# Shaping a minibinder against a Papilio machaon chitin-binding domain

A lone tryptophan, the only one in the target sequence, sat in a loop at the binding site of this chitin-binding type-2 domain-containing protein from Papilio machaon. Around it lay more loops and short strands, offering both hydrophobic side chains and exposed backbone.

Target sequence: MFCAEQAVSSAECKTQYGFFASPLATRSDCGKYRMCVEGKAFEMECAMGLAFNPETGRCDWPDLVPSCSAEEFLGFKCPPGTYDEFGKAYVVNFSIQGSCHYFFSCMEGVARLLVCDRGFAFDASVNRCVDATKVQCQEG

Starting binder, 88 residues: GESELSRILRKAFRNAFEQFRAYARYRNDYTDYDFDEEYEAREFFEYFKKNFMKHFSKKFIRRMLRNLLEELGGDEREFARYLLRFLR

All structures and binding effects here were inferred by computation, and none was observed experimentally. The binder began with helix 1 running from the target's Tyr17 and Phe19 to that tryptophan, Trp61, and helix 2 following target residues 42 to 47. A script chose the changes, applying each set to the running best.

## Step 1: E4V and A22Y

The binder bearing E4V and A22Y was predicted to stick worse than the starting design. Val4 touched the target's Tyr17 as glutamate had. Tyr22 kept alanine's contact with target Trp61 and added a hydrogen bond to Asp60, but binder Asn15 lost its bond to the Cys59 backbone. The bulky ring may have nudged the helix.

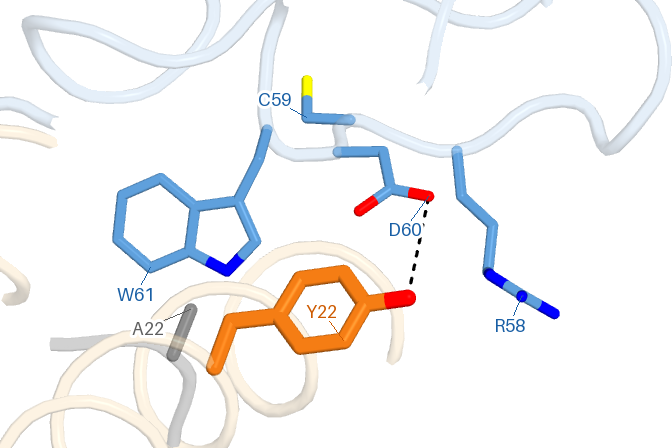
A22Y near target Asp60 and Trp61, with the old side chain gray, the new one orange and target residues blue. Only one of the repeated predictions is pictured each time, with dashes for its possible hydrogen bonds; only those that persist from model to model count as bonds in the text.

## Step 2: E18Y and N51A

E18Y with N51A was a probable impairment. In helix 1, Tyr18 gained packing against the target's Arg58. In helix 2, Ala51 still touched target Met44 but could not replace asparagine's hydrogen bond to the Glu45 backbone, a plausible cost.

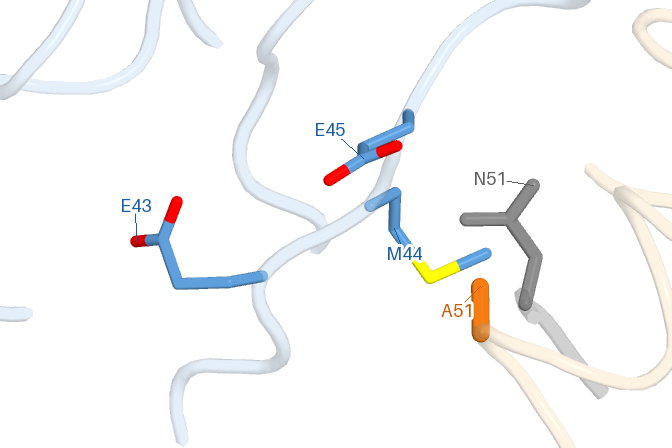
N51A beside target Glu43, Met44 and Glu45.

## Step 3: Y23K, E43Q and H55N

Together, Y23K, E43Q and H55N had no clear effect on predicted binding. Lys23 gave up the target's Ala47 but, like tyrosine, lay against Leu50 and Trp61 and bonded to the Met48 backbone. A long chain with a donor at its tip apparently sufficed. Gln43 stayed marginal, and Asn55 reproduced histidine's contacts with target Phe42 and Glu43.

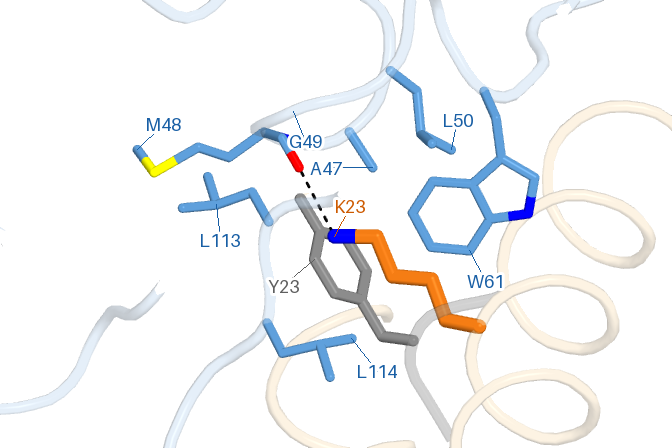
Y23K among target Ala47, Met48, Leu50 and Trp61.

## Step 4: Q19E, Y33Q and F35I

In the model, Q19E, Y33Q and F35I rendered the binder stickier, and all three were carried forward. At binder loop position 33, tyrosine had bonded to the target's Asp117. Glutamine instead packed against Phe103 and Arg128 and bonded to the backbones of Asn127 and Cys129, a job suited to an amide, which both donates and accepts hydrogen bonds.

Glu19 traded a backbone bond at target Ala47 for one at Cys59, while Ile35 only grazed Asp117. Binder Tyr23 and Thr31 also gained bonds, to the Val115 backbone and to Asn93 respectively. No single change could claim the credit.

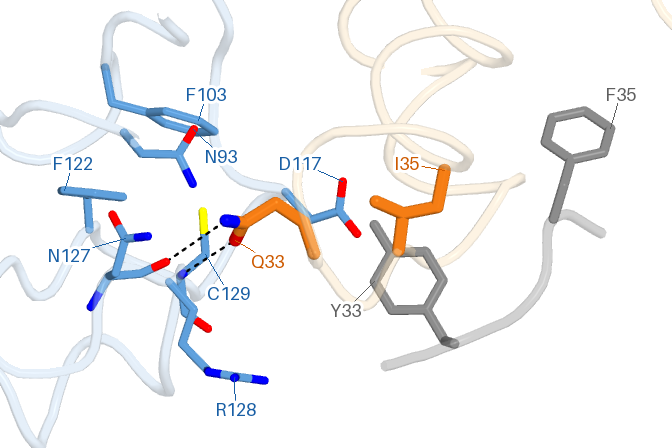
Y33Q and F35I near target Phe103, Asp117, Arg128 and Cys129, with the old binder laid onto the new pose.

## Step 5: D34L and E43A

The predicted affinity of the D34L and E43A variant came out behind the running best. Neither position had much direct contact before or after, so local interactions did not explain it. The binder's Thr31 and Gln33 did lose contacts, hinting that their loop had shifted.

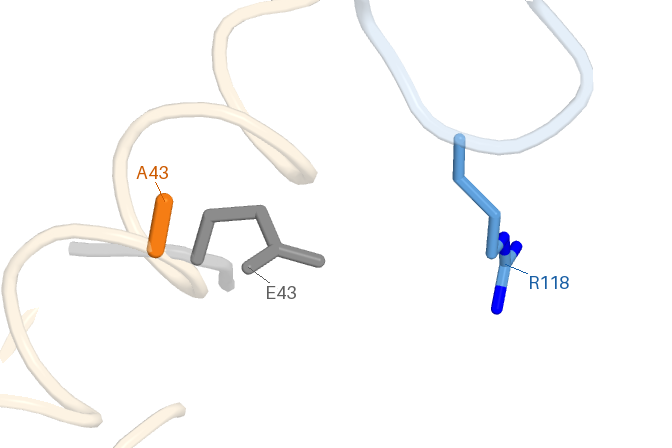
E43A with target Arg118.

## Step 6: L5W and E19D

The L5W and E19D variant was expected to bind on par with the running best, which stayed unchanged. Where leucine had hardly reached the target, Trp5 packed against Val37, Glu38 and Phe42. Asp19 exchanged the Cys59 backbone bond for a salt bridge with target Arg58. Lost contacts at binder Asn15, Thr31 and Gln33 may have offset the gains.

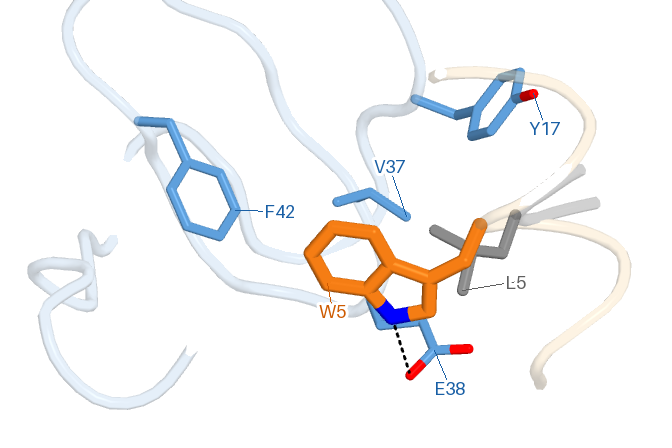
L5W near target Val37, Glu38 and Phe42.

## Step 7: E18I, F44M and N51H

The binder bearing E18I, F44M and N51H was predicted to stick far worse. Ile18 gained packing on the target's Arg58, and His51 preserved the Glu45 backbone bond while leaving Met44. In helix 2, methionine at position 44 lost phenylalanine's contact with target Ala47. The binder loop also shed bonds, so the cause remained uncertain.

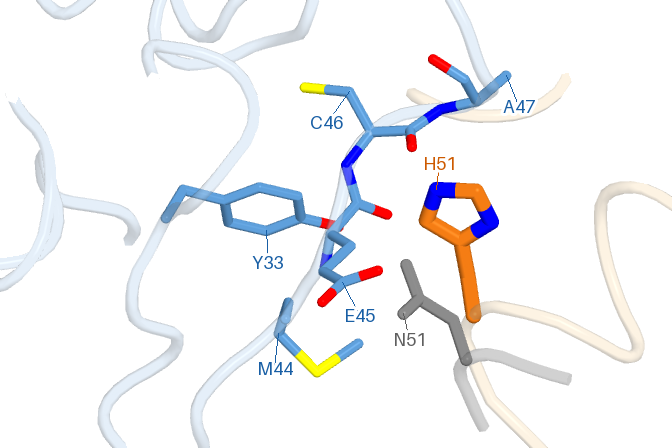
N51H beside target Met44, Glu45 and Cys46.

## Step 8: Q33L and F56W

Q33L with F56W was a probable impairment, and a large one. Trp56 added the target's Phe42 to the existing Met35 contact. Leu33, having no polar tip, lost glutamine's backbone bonds and touched only target Cys129, which seemed the likelier problem.

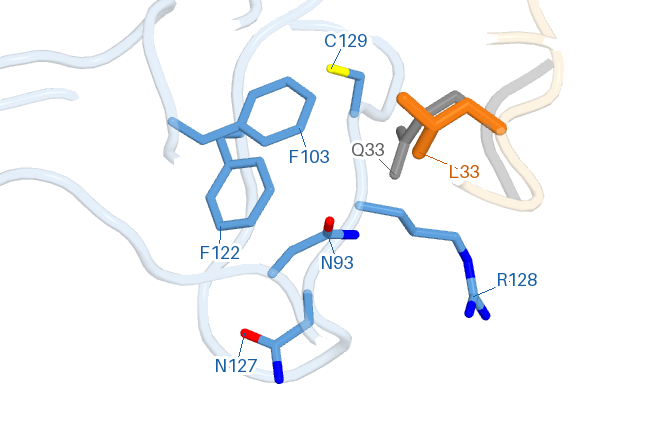
Q33L near target Phe103, Asn127, Arg128 and Cys129.

## Step 9: T31F and D32G

T31F and D32G sharply weakened predicted binding. Phe31 spread over the target's Val91, Asn93, Phe103, Ser105 and Leu114, but threonine's backbone bond to Asn93 disappeared. Gly32 removed a salt bridge with target Arg128, and binder Gln33 lost much of its hold. Extra hydrophobic contact apparently could not replace this loop's polar network.

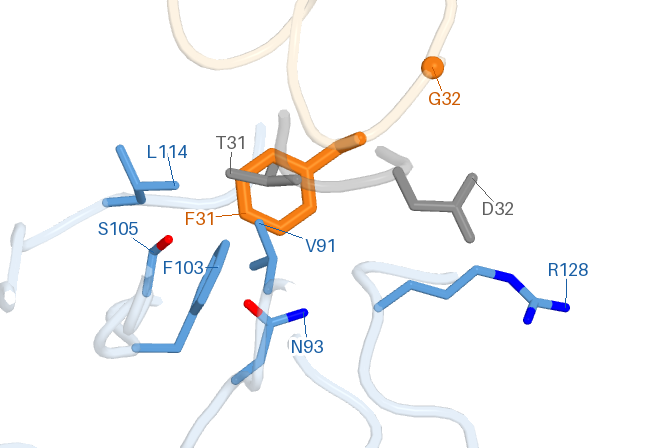
T31F and D32G near target Asn93, Phe103, Leu114 and Arg128.

## Step 10: L5M, I8R and K54R

In the model, L5M, I8R and K54R left the binder far less sticky. Met5 and Arg54 both gained contacts, with the target's Val37 and Phe42 and with its Glu43 backbone, respectively. Arg8, however, kept only Tyr17 and Val37 from the patch isoleucine had covered, losing Gly18, Phe19 and Met35. A charge probably suited that greasy surface poorly.

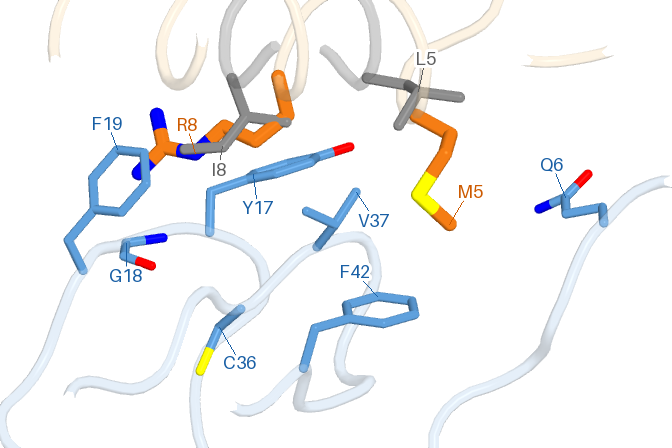
I8R and L5M near target Tyr17, Phe19, Val37 and Phe42.

## Step 11: D36S and Y47Q

The computed affinity of the D36S and Y47Q variant came out ahead, making it the running best. In helix 2, tyrosine had rested on the target's Ala47 and Met48. Gln47 lay along Glu45, Cys46 and Ala47 and bonded to the Glu45 backbone. In the loop, Ser36 kept its backbone bond to target Asp117 while removing a negative charge beside it. Either could have helped.

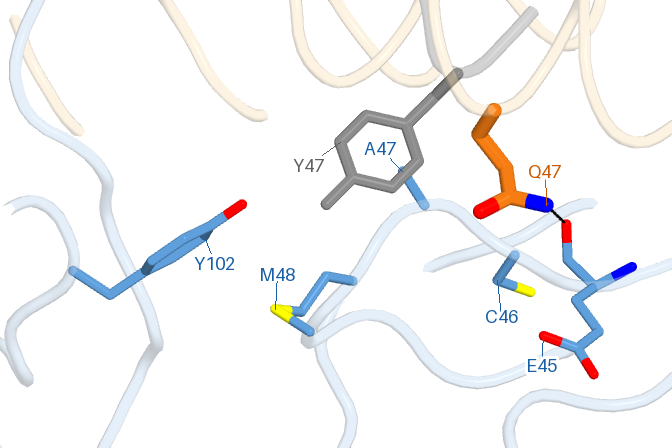
Y47Q along target Glu45, Cys46, Ala47 and Met48.

## Step 12: L9V and Q47F

The L9V and Q47F variant was expected to bind far more weakly. Val9 lost leucine's faint touch on the target's Met35. Phe47 retained only target Ala47 and could not bond to the Glu45 backbone, consistent with this position preferring an amide to a ring. Binder Glu43 also lost a bond to Tyr102.

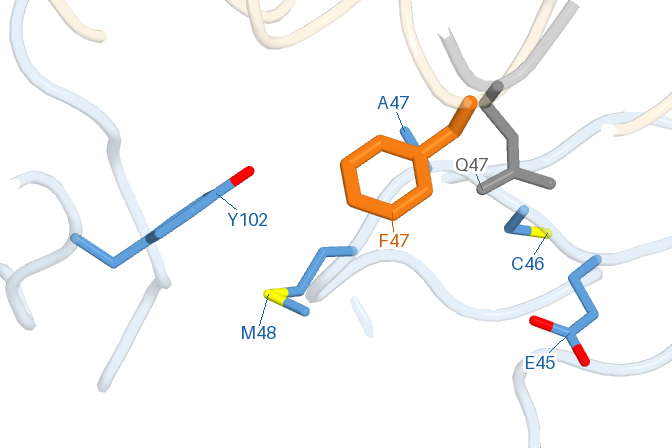
Q47F along target Glu45, Cys46 and Ala47.

## Step 13: Y23L and E43S

The binder bearing Y23L and E43S was predicted to stick far worse. Leu23 still touched the target's Trp61 but lost Leu114 and the Val115 backbone bond. Ser43 no longer reached target Tyr102. Each shorter side chain had given up a hydrogen bond, so either might have mattered.

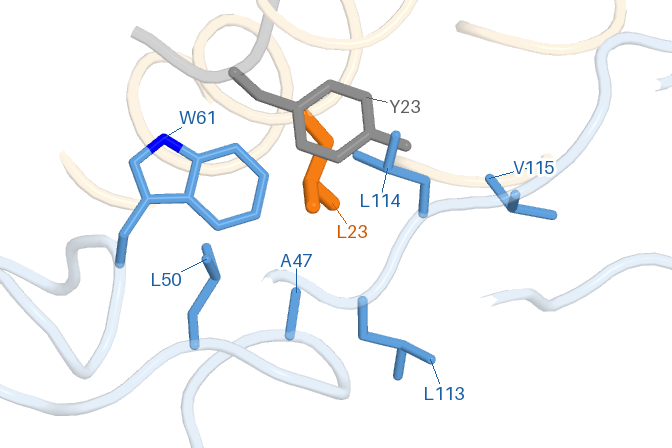
Y23L between target Trp61, Leu114 and Val115.

## Step 14: Y23S, Y30V and Q33E

Y23S, Y30V and Q33E amounted to a probable severe impairment. No reliable bound arrangement emerged, so the new contacts were unknown. Binder Tyr23 had spanned the target's Trp61 and Val115, Tyr30 had covered Met107, and Gln33 had bonded to Cys129. Shrinking two rings and charging the amide plausibly disturbed too much at once.

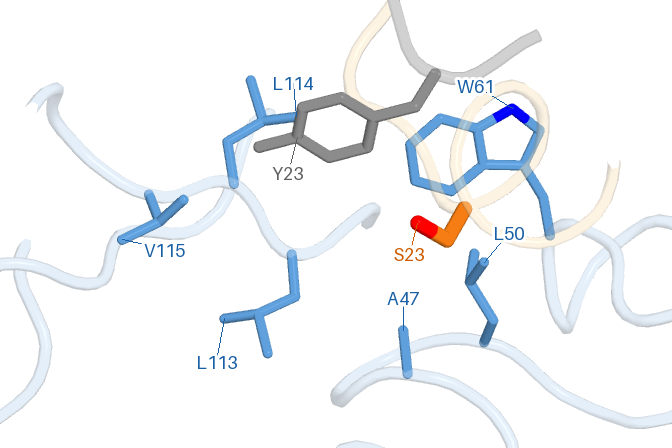
Y23S near target Trp61, Leu114 and Val115, with the variant laid onto the earlier design's pose.

## Step 15: A12G and A22M

A12G and A22M improved predicted binding and were carried forward. Alanine at binder position 22 had by now only skimmed the target's Trp61, whereas Met22 packed against Leu50, Asp60 and Trp61. Its flexible chain may have fitted more easily than the tyrosine of step 1. Gly12 loosened contact with target Phe19, but the backbones of binder Glu4 and Ile8 gained bonds to Tyr17, so glycine may have contributed too.

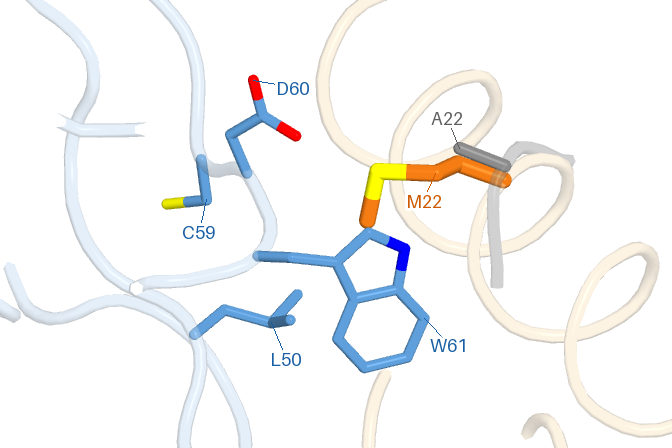
A22M against target Leu50, Asp60 and Trp61.

## Step 16: Y23I and K50R

In the model, Y23I and K50R made the binder much less sticky. Arg50 merely brushed the target's Glu45, where lysine had made no lasting contact. Ile23 touched target Leu50 and Trp61 but lost Met48, Leu114 and the Val115 backbone bond. Like leucine, and unlike lysine, it lacked reach and a donor, a likely reason for the drop.

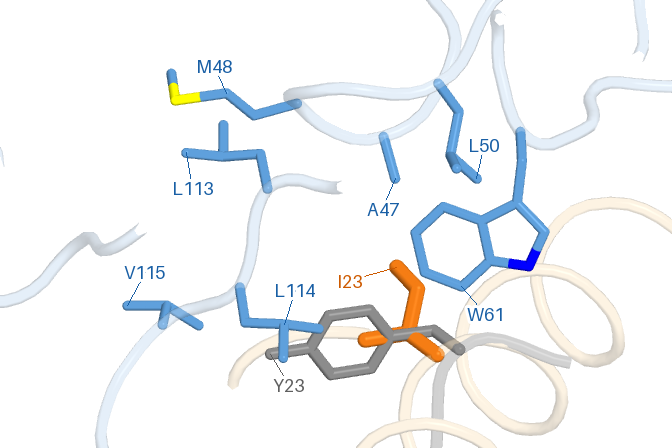
Y23I among target Met48, Leu50, Trp61 and Val115.

## Step 17: Y39S, H55N and L69I

The predicted affinity of the Y39S, H55N and L69I variant came out even, and the running best stayed. Position 39 went from no steady contact to grazing the target's Arg118, and position 69, in helix 3, remained off the interface. Asn55 kept target Phe42 but lost Gln6 and the Glu43 backbone bond, at no evident net cost.

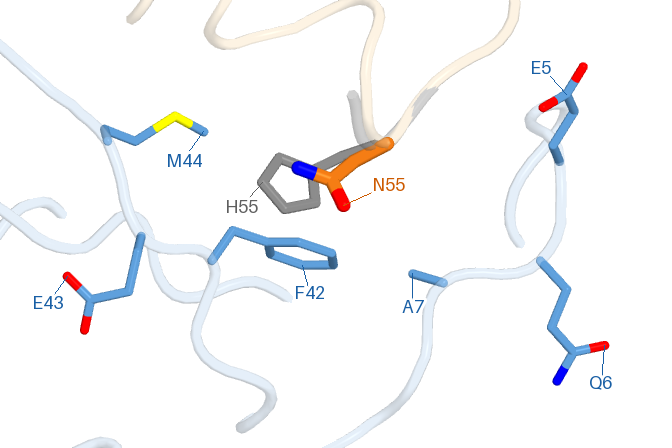
H55N near target Gln6, Phe42 and Glu43.

## What the predictions favored

The overall best came from step 15 and carried A12G, Q19E, A22M, Y33Q, F35I, D36S and Y47Q. It was predicted to bind far better than the start, with a confidently modelled interface.

Final binder: GESELSRILRKGFRNAFEEFRMYARYRNDYTDQDISEEYEAREFFEQFKKNFMKHFSKKFIRRMLRNLLEELGGDEREFARYLLRFLR

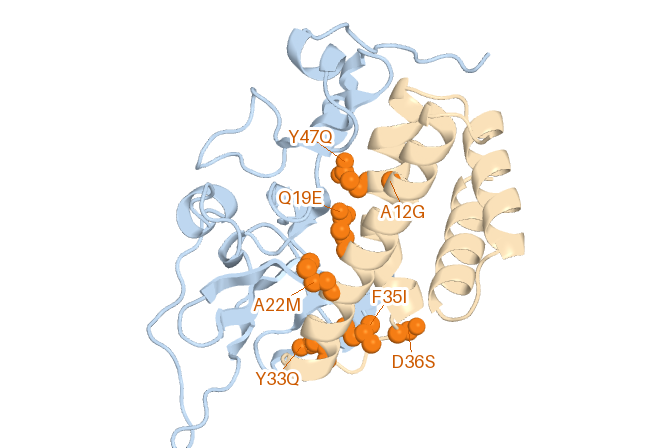
The final complex, with the target pale blue, the binder pale orange and side chains that differ from the start as orange spheres.

Because changes came in groups, these preferences were inferences. Along helix 1, the predictions favored hydrophobic Ile8 on the target's Tyr17, Phe19 and Met35 patch, and flexible Met22 against Trp61. Binder position 23 wanted a long side chain able to donate a hydrogen bond to target backbone, with tyrosine retained and lysine tolerated.

Elsewhere they favored polar groups meeting exposed target backbone: binder Gln33 at Cys129, and Gln47 and Asn51 at Glu45. The binder's Thr31, Asp32 and Phe44 seemed worth preserving. They disfavored a charge at binder position 8, short or branched side chains at 23, and hydrophobic replacements at 31, 33 and 47. Added packing generally did not pay when nearby hydrogen bonds were lost.